The target was a bacterial repeat domain-containing protein from Flavobacterium, possibly one domain of it: MKKVVVFFLIVMTSMSCSNDDGNNFHYEYIPVDSVVLPSEFKKDSIYELPFKYVRPTTCHFFDGFYYDRNSNIRTIAIVNGVVEQDNCTTAPINPMTEILRFIPTTEASYIFKLWKGEDSNGNDIYDEIEVPVVP

The starting antibody Fv: VH: QITLKESGPTLVKPTQTLTLTCSFSGFSLSTGFVAVGWIRQPPGKALEWLALIDYDDNKFHTTSLKTRLTISKDTSKNQVVLTMTNMDPVDTATYYCARADFDSVTFPSALDIWGQGTTVTVSS VL: ELVLTQPPSVSAAPGQKVTISCSGSSSNLGYTSVSWYQQLPGTAPKLLIYDDEEPSSGIPDRFSGSKSGTSATLGITGLQTGDEADYYCGTWDRSLKAGVFGGGTELTVL

Computed backbone of the complex, before any changes:
Amino acid sequence: MKKVVVFFLIVMTSMSCSNDDGNNFHYEYIPVDSVVLPSEFKKDSIYELPFKYVRPTTCHFFDGFYYDRNSNIRTIAIVNGVVEQDNCTTAPINPMTEILRFIPTTEASYIFKLWKGEDSNGNDIYDEIEVPVVP
Amino acid sequence: QITLKESGPTLVKPTQTLTLTCSFSGFSLSTGFVAVGWIRQPPGKALEWLALIDYDDNKFHTTSLKTRLTISKDTSKNQVVLTMTNMDPVDTATYYCARADFDSVTFPSALDIWGQGTTVTVSS
Amino acid sequence: ELVLTQPPSVSAAPGQKVTISCSGSSSNLGYTSVSWYQQLPGTAPKLLIYDDEEPSSGIPDRFSGSKSGTSATLGITGLQTGDEADYYCGTWDRSLKAGVFGGGTELTVL
Repeated sequence: MKKVVVFFLIVMTSMSCSNDDGNNFHYEYIPVDSVVLPSEFKKDSIYELPFKYVRPTTCHFFDGFYYDRNSNIRTIAIVNGVVEQDNCTTAPINPMTEILRFIPTTEASYIFKLWKGEDSNGNDIYDEIEVPVVP
Repeated sequence: QITLKESGPTLVKPTQTLTLTCSFSGFSLSTGFVAVGWIRQPPGKALEWLALIDYDDNKFHTTSLKTRLTISKDTSKNQVVLTMTNMDPVDTATYYCARADFDSVTFPSALDIWGQGTTVTVSS
Repeated sequence: ELVLTQPPSVSAAPGQKVTISCSGSSSNLGYTSVSWYQQLPGTAPKLLIYDDEEPSSGIPDRFSGSKSGTSATLGITGLQTGDEADYYCGTWDRSLKAGVFGGGTELTVL
């Protein structure tokens, strides 16, 4: 019996006790807005997958992806650092694009489980997209 | 059969430069999403992460030793080389190389295959 | 100071369960997955758990992992004398731009 994939997003940004002036920052998970995926992967080929996200404020900067593997499931969220300063303003609504490089190898298909944020009860929301692999 | 093996001098004098080579087989740093890292362990002490180089030639070094460490690769020979300058008796340790395998570029993942280690003694 | 903190030792009788904790921060365990390593006496470390909870190839089900906030836990049930080893947590630290290990936990099976 296969175990259910458990995704732990317990630390949603909370204020630290740090009172340092200047270059302090904290981390935030940011929802995936969209990704461009092909209709199928060719086994052992390199893909550059464009992920888009909306930057909440001018103080948010990209710090990589959250990336979890479980069987053929790949769970993905955006990670931002957030500079702790007074003059943060709402960022332009145009999505930022960041590239995730990916090689399909052993699975017959991959399921991309994209974190879309939380619902009103604090439960995680995901979109799932399956991409088959051909030889 | 993925294997890694450390080689280099087992005895080094203080102030000398240590050069260690990790020779590996069963994978390539030119065609996969992989990385090779170096870890050391002084006798009776904890593991210490030192440095890592990935397939795309991104290099990472532990902050405390960054000015003393250089990591490089020779993909045609399936080798990764660690150089550590100004050796001191406190650097006496077993040095391991290990592979990180992942299907994304974001960050090096877990070290899934380790070499057997090579013991380096730094003594006058 | 250590970036990842583990208890120096734990012990239990054969057949019992132990847990080994790993405490970190938002720059590592809060936003990056944990891995766990077993080091049997005189041997190189071996990967037990990756991506917080996934067993490595060939690792029995009695080894389990979990992570909550900035803390991670390795669980071992059905303890055997062959489980006597040092256990390390490891992760990536986004602030340091480097990997880090915990100080290790010596497991004794009495």

H: and L: mark the antibody's heavy and light chains, and unprefixed residues belong to the target. Numbering is sequential along each chain.

The site lay mostly on strands. L:Tyr31 and L:Arg94 covered Tyr27 and Val79, with the arginine also pairing with Asp63. CDR-H3 lay across Phe65, Tyr67 and Leu100 to Phe102, CDR-L2 met Arg69 and Asn70, and the other heavy-chain loops gathered around Arg101. All structures and binding effects here were computed predictions, not measurements.

## Candidate 1: H:D103N, H:S109T

With the start as the baseline, H:D103N plus H:S109T lowered predicted affinity. H:Asp103 had formed a salt bridge with Arg74, hydrogen-bonded to Tyr67 and rested against Phe102, while H:Ser109 only grazed Arg69. Asparagine has aspartate's shape without its charge, so losing the salt bridge was a plausible cause, though the candidate could not be placed reliably.

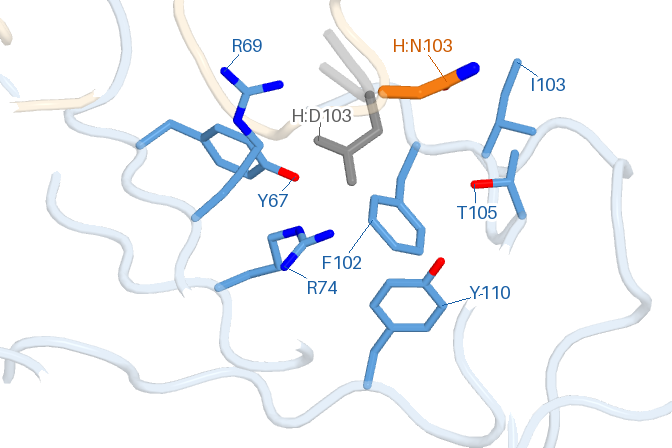
H:D103N overlaid on the earlier pose near Tyr67, Arg74 and Phe102, with the old side chain gray, the new one orange and target residues blue. The close-ups each come from a single predicted structure, whose polar contacts are dashed; only those that persist from model to model count as bonds in the text.

## Candidate 2: H:D101T, H:F107Y

Relative to the start, H:D101T with H:F107Y made the modelled interaction much weaker. In CDR-H3, H:Asp101 had bonded to Arg69 through its backbone, and H:Phe107 had scarcely reached Phe65. No dependable pose emerged, and those modest contacts did not explain so large a drop.

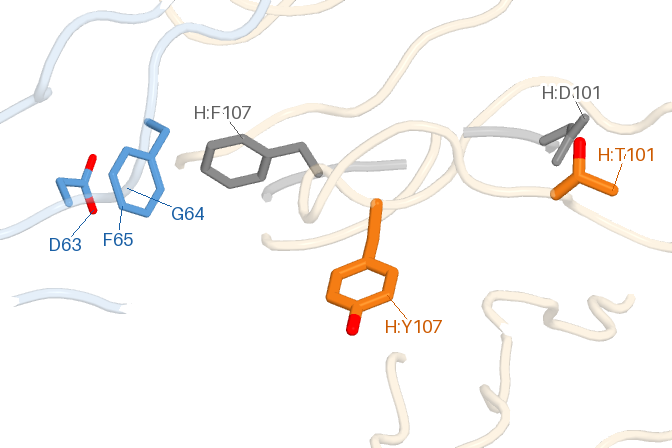
H:F107Y and H:D101T, with Asp63, Gly64 and Phe65.

## Candidate 3: H:T106W, L:E54T, L:R94M

Versus the start, the combination of H:T106W, L:E54T and L:R94M was predicted to bind far worse. L:Arg94 had held Asp63 by a salt bridge and the Asp63 and Phe65 backbones by hydrogen bonds, none of which a methionine side chain can supply. H:Thr106 had sat against Phe65, where tryptophan may have been too bulky, and L:Glu54 against Asn70. The new pose was too uncertain to check either idea.

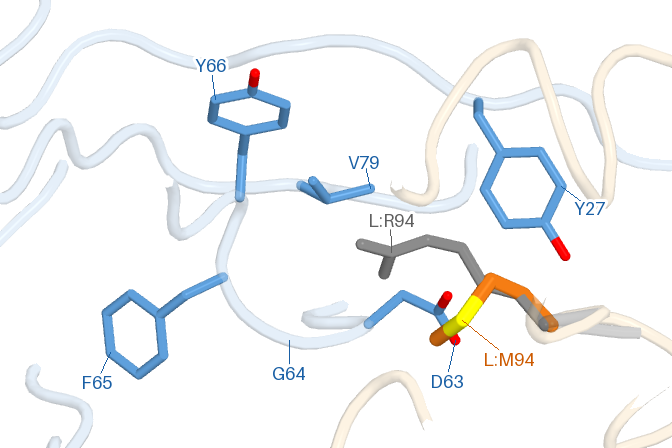
L:R94M overlaid on the earlier pose near Tyr27, Asp63, Phe65 and Val79.

## Candidate 4: L:N28E, L:S95R

L:N28E with L:S95R was computed to be a probable large improvement. L:Asn28 had made no lasting contact, and L:Ser95 had only brushed Tyr27. Both new side chains lay against Tyr27, and L:Arg95 also covered Phe25 and hydrogen-bonded to its backbone.

Longer side chains presumably let CDR-L1 and CDR-L3 reach this aromatic strand. The pose shifted, costing H:Tyr55 its packing on Arg101 and L:Arg94 its bond to Phe65. This became the current lead.

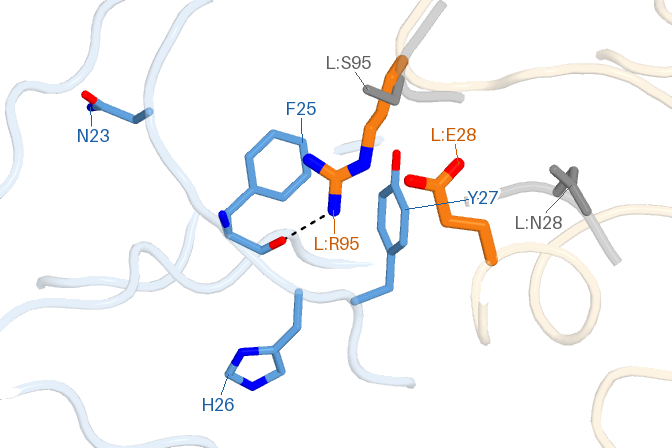
L:S95R and L:N28E beside Phe25, His26 and Tyr27.

## Candidate 5: L:Y31F, L:S33N

Taking the current lead as the baseline, L:Y31F plus L:S33N raised predicted affinity. L:Phe31 kept the ring contacts with Tyr27, Glu28, Tyr29 and Val79 but lost the hydrogen bond to the Tyr27 backbone. Nearby in CDR-L1, L:Asn33 bonded to the backbone of Tyr67, a residue serine had hardly reached.

Hydrogen bonds also appeared from L:Glu54 to Asn70 and from the L:Arg95 backbone to Tyr27. These gains may have outweighed the missing hydroxyl, and both mutations were kept.

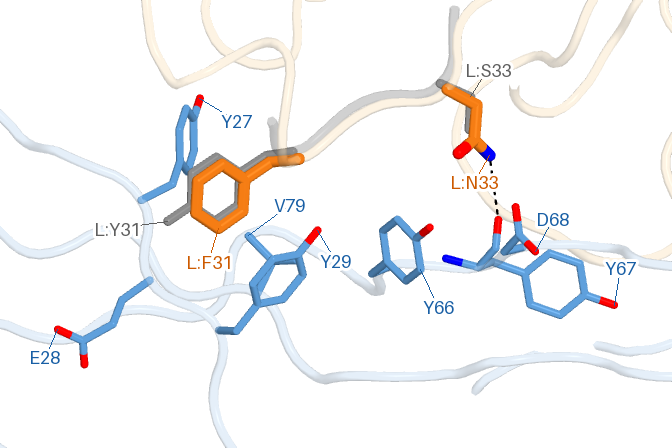
L:Y31F and L:S33N with Tyr27, Tyr29, Tyr66, Tyr67 and Val79.

## Candidate 6: H:V105N, H:F107M

Relative to the current lead, H:V105N with H:F107M made the predicted interaction stronger. H:Val105 had already leaned on Arg101 and paired with it backbone to backbone. Asparagine preserved both contacts and added another bond to that backbone, as an amide side chain can, although H:Ser104 lost its own. Neither residue at H:107 held a steady contact. Both mutations were carried forward, their separate contributions unresolved.

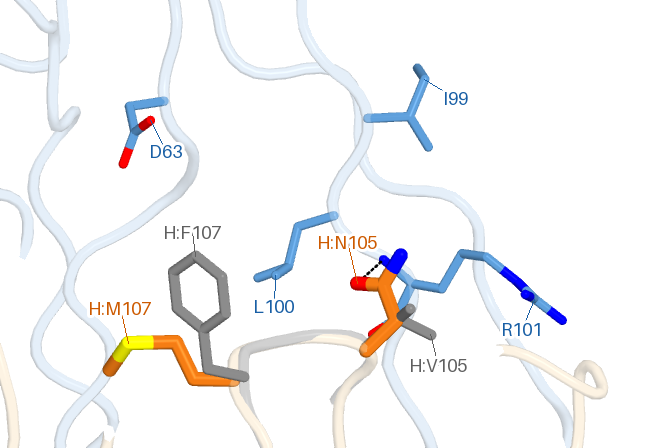
H:V105N and H:F107M with Asp63, Ile99, Leu100 and Arg101.

## Candidate 7: H:F102G, L:F31Y, L:D52N

Versus the current lead, the candidate carrying H:F102G, L:F31Y and L:D52N was expected to bind better. L:Tyr31 regained its bond to the Tyr27 backbone, and L:Asn52 hydrogen-bonded to Tyr66, where aspartate had made no stable contact. H:102 only skimmed Arg69 before and after.

L:Asn33 also gained packing and a hydrogen bond with Tyr66, while L:Asp51 settled against Asp68 without the earlier close approach of their charges. A less acidic CDR-L2 may have suited that neighbourhood, but no mutation was tested alone. All three entered the lead.

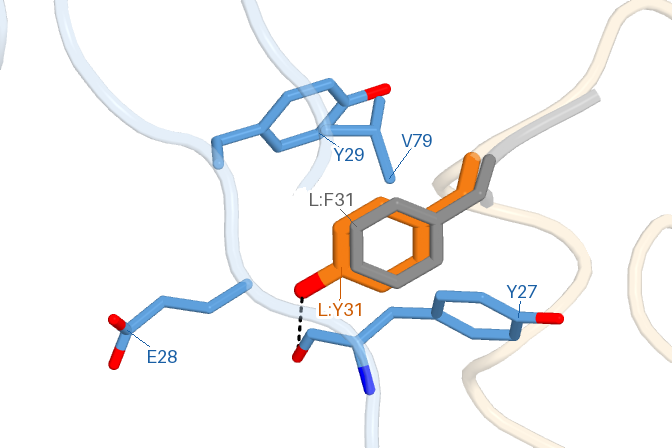
L:F31Y among Tyr27, Glu28, Tyr29 and Val79.

## Candidate 8: H:A110G, L:G30R

H:A110G with L:G30R was a probable wash for predicted binding. H:110 made no steady contact in either form. L:30 bonded to Tyr29 through its backbone, which arginine could offer as well as glycine. H:Asp103 lost its packing against Tyr67, and the lead stayed unchanged.

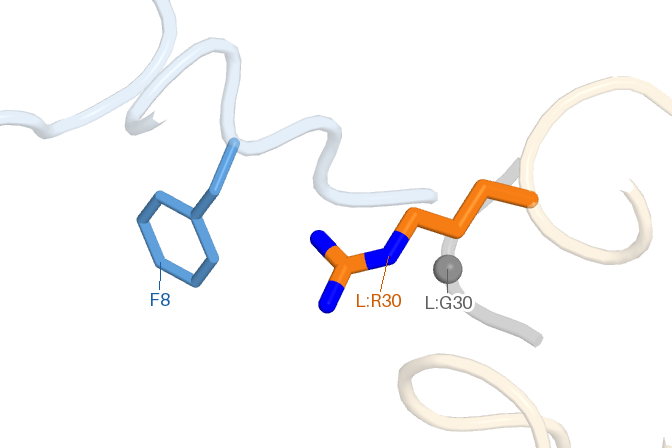
L:G30R with the target's Phe8.

## Candidate 9: L:Y31S, L:T32L, L:R94L

With the current lead as the baseline, L:Y31S, L:T32L and L:R94L lowered computed affinity. L:Ser31 contacted Tyr29 and Ile10 but gave up Tyr27, Glu28 and Val79. L:Leu94 kept only Tyr27, losing Val79, the Asp63 salt bridge and the bond to Phe65 that the lead had recovered. L:32 lost a glancing touch on Tyr66.

In the shifted pose L:Lys97 paired with Asp63, but contacts from H:Asp101, L:Glu28 and L:Gly30 disappeared. Shrinking two large side chains on the same patch probably loosened it.

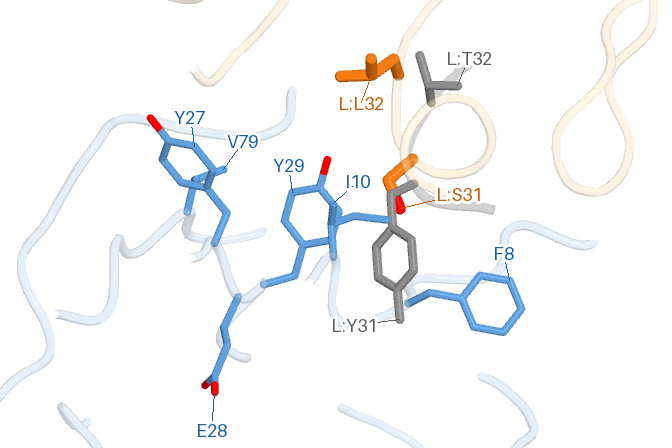
L:Y31S and L:T32L with Ile10, Tyr27, Tyr29 and Val79.

## Candidate 10: L:Y31S, L:N33F

Compared with the current lead, L:Y31S plus L:N33F made the modelled interaction far weaker. Serine reduced the ring's broad contact to a faint touch on Tyr29. L:Phe33 still lay against Tyr66 but could not reproduce asparagine's bonds to Tyr66 and the Tyr67 backbone. The pose moved, and H:Asp101, L:Gly30 and L:Asp51 each lost a contact, suggesting that CDR-L1 helped position the other loops.

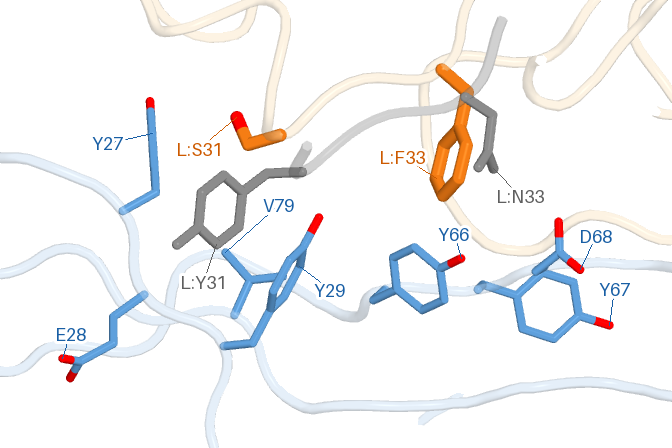
L:Y31S and L:N33F with Tyr27, Tyr29, Tyr66 and Tyr67.

## Candidate 11: H:S104Q, L:R94W, L:R95F

Versus the current lead, the set of H:S104Q, L:R94W and L:R95F was predicted to bind much worse. The two CDR-L3 arginines had supplied the Asp63 salt bridge and bonds to the Phe65 and Phe25 backbones, while H:Ser104 had rested on Tyr67. Aromatic rings probably could not replace that polar chemistry, though no trustworthy pose was available to show it.

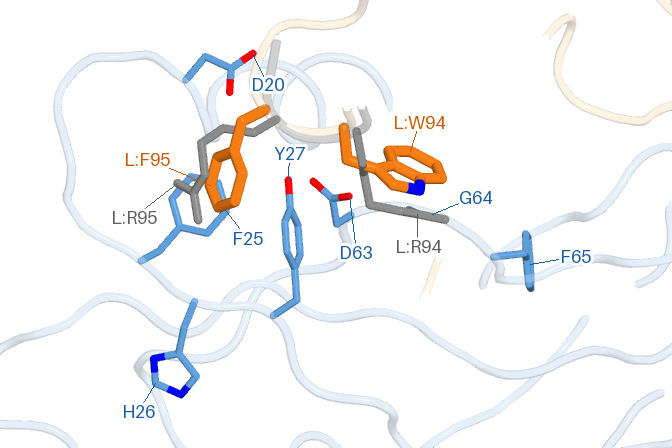
L:R94W and L:R95F overlaid on the earlier pose near Phe25, Tyr27, Asp63 and Phe65.

## Candidate 12: H:F33R, H:D56S, H:S104G

H:F33R, H:D56S and H:S104G together were computed to be a probable severe impairment. H:Phe33 had covered Arg101, Phe102 and Ile103, whereas arginine barely met the surface. H:Ser56 lost the salt bridge to Arg101, and H:Gly104 let go of Tyr67.

H:Asn105 also lost its whole grip on Arg101, although H:Tyr55 gained packing there. Adding a positive charge while removing a negative one beside a target arginine was likely a poor match.

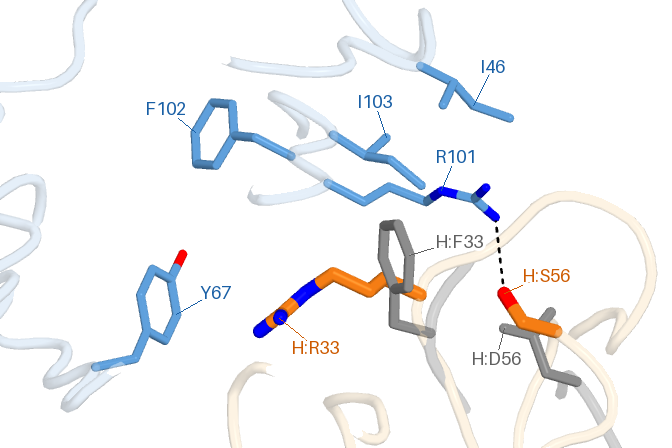
H:F33R and H:D56S around Arg101, Phe102 and Ile103.

## Candidate 13: H:N105P, L:E54P

H:N105P with L:E54P kept predicted affinity near the current lead's baseline. Proline, which has no backbone NH, stayed against Arg101 at H:105 but lost both hydrogen bonds. L:Pro54 retained Asn70 while losing Arg69 and Ser71.

The H:Asp56 salt bridge and H:Asp103's packing on Tyr67 also went. New contacts may have compensated: H:Tyr55 bonded to Arg101, H:Phe33 reached Ile46 and H:Asp103 leaned on Ile103. Neither mutation was kept.

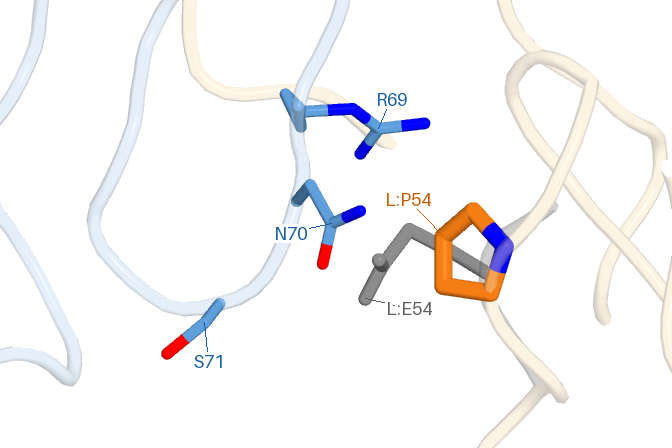
L:E54P beside Arg69, Asn70 and Ser71.

## Candidate 14: H:D101R, L:E28D, L:D51S

Relative to the current lead, H:D101R, L:E28D and L:D51S made the modelled interaction neither clearly stronger nor weaker. The backbone bond from H:101 to Arg69 survived charge reversal, and L:Asp28 still reached Tyr27. L:Ser51 lost the Arg69 salt bridge and the Asp68 contact, but lay against Arg69 and kept the bond to its backbone. That salt bridge therefore seemed dispensable, and the lead stood.

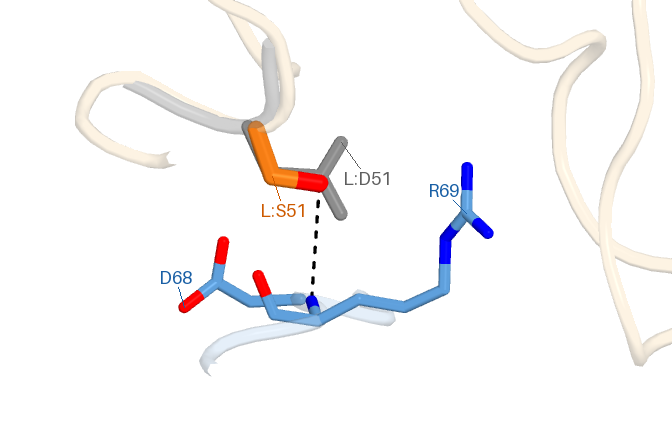
L:D51S beside Asp68 and Arg69.

## Candidate 15: H:G102Q, L:D51Y

Versus the current lead, H:G102Q plus L:D51Y was expected to bind about equally well. L:Tyr51 exchanged aspartate's polar bonds with Arg69 for packing along Tyr67, Asp68 and Arg69, and H:Gln102 found no steady partner. The ring's added surface perhaps also offset contacts lost by H:Asp101, H:Asp103 and L:Tyr50. The pair was not carried forward.

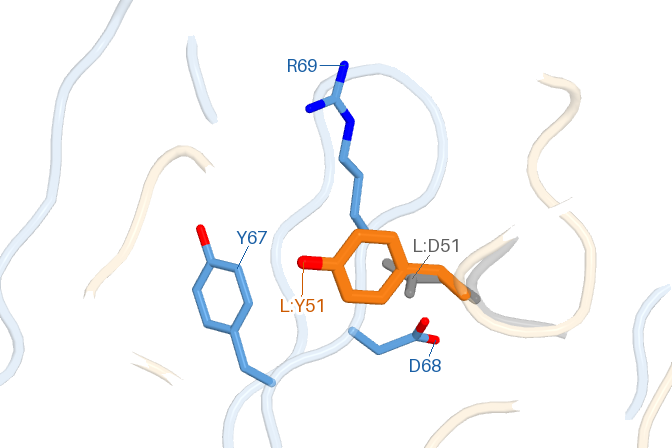
L:D51Y with Tyr67, Asp68 and Arg69.

## Candidate 16: H:M107P, L:G30R, L:Y31F

H:M107P, L:G30R and L:Y31F amounted to a probable wash in the predictions. H:107 remained at the fringe of Phe65, and L:Arg30 kept the backbone bond to Tyr29. L:Phe31 lost its bond to Tyr27, and L:Asn52 its bond to Tyr66, but the ring's packing survived and apparently mattered more. The lead did not change.

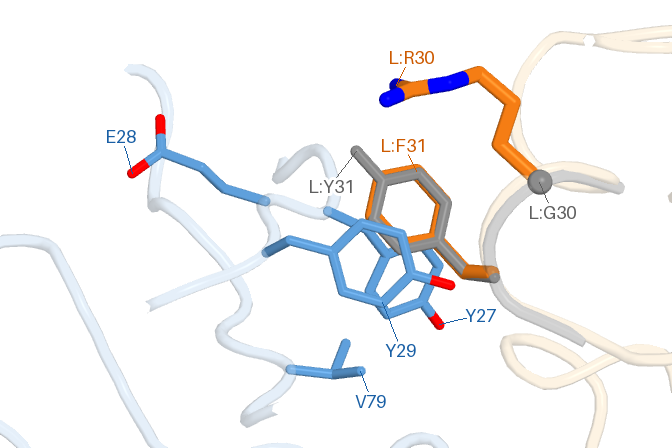
L:Y31F and L:G30R with Tyr27, Glu28, Tyr29 and Val79.

## Candidate 17: L:G30R, L:Y31F

L:G30R with L:Y31F left computed affinity at about the current lead's level. The same two hydrogen bonds vanished and the ring contacts again held, while L:Arg30 kept its backbone bond and additionally touched Val6. Since the outcome matched candidate 16, methionine versus proline at H:107 seemed to matter little. Neither mutation was adopted.

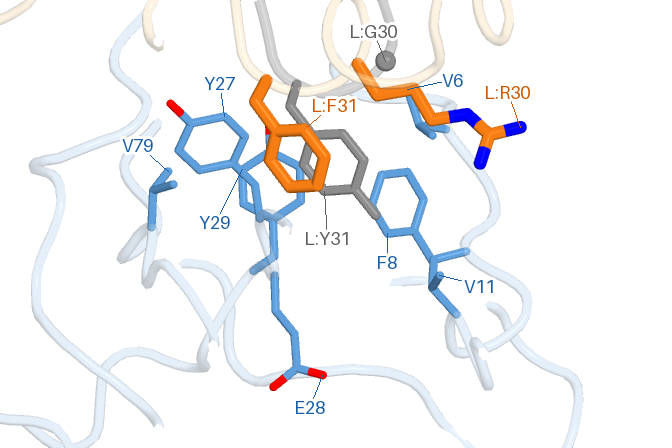
L:Y31F and L:G30R with Val6, Tyr27, Tyr29 and Val79.

## The overall picture

The best design was candidate 7, predicted to bind far better than the start: VH: QITLKESGPTLVKPTQTLTLTCSFSGFSLSTGFVAVGWIRQPPGKALEWLALIDYDDNKFHTTSLKTRLTISKDTSKNQVVLTMTNMDPVDTATYYCARADGDSNTMPSALDIWGQGTTVTVSS VL: ELVLTQPPSVSAAPGQKVTISCSGSSSELGYTNVSWYQQLPGTAPKLLIYDNEEPSSGIPDRFSGSKSGTSATLGITGLQTGDEADYYCGTWDRRLKAGVFGGGTELTVL

It carried H:F102G, H:V105N, H:F107M, L:N28E, L:S33N, L:D52N and L:S95R, with L:31 back at tyrosine, and its interface was modelled with confidence.

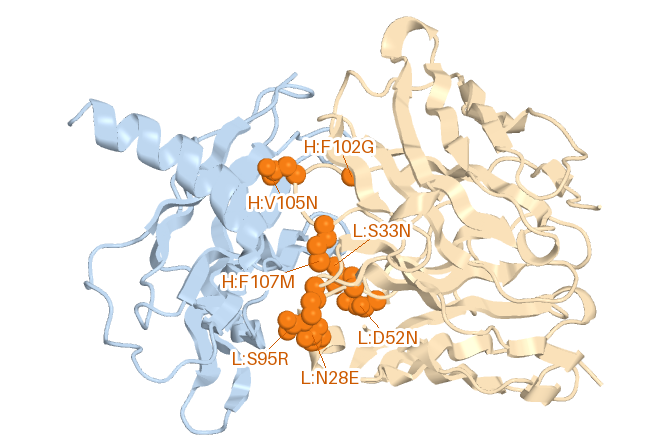
The final complex, with the target pale blue, the binder pale orange and side chains that differ from the start as orange spheres.

Because mutations came in groups, preferences at single positions are inferences. On the light chain, the predictions favored an aromatic ring at L:31, either tyrosine or phenylalanine, against Tyr27, Tyr29 and Val79. They also favored arginines at L:94 and L:95 to reach Asp63 and Phe25, glutamate or aspartate at L:28, and asparagines at L:33 and L:52 around Tyr66. On the heavy chain, they favored aspartate at H:103 opposite Arg74, phenylalanine at H:33 over Arg101 to Ile103, serine at H:104 against Tyr67, and polar partners for Arg101 such as H:Asp56 and H:Asn105.

L:30, L:51, L:54, H:102 and H:105 accepted quite different side chains. So did H:101 and H:107, although threonine and tyrosine there fared very badly together. The changes to avoid, by these predictions, were shrinking L:31 to serine, putting hydrophobic residues at L:33, L:94 or L:95, neutralizing H:103, and making the surface facing Arg101 more positive.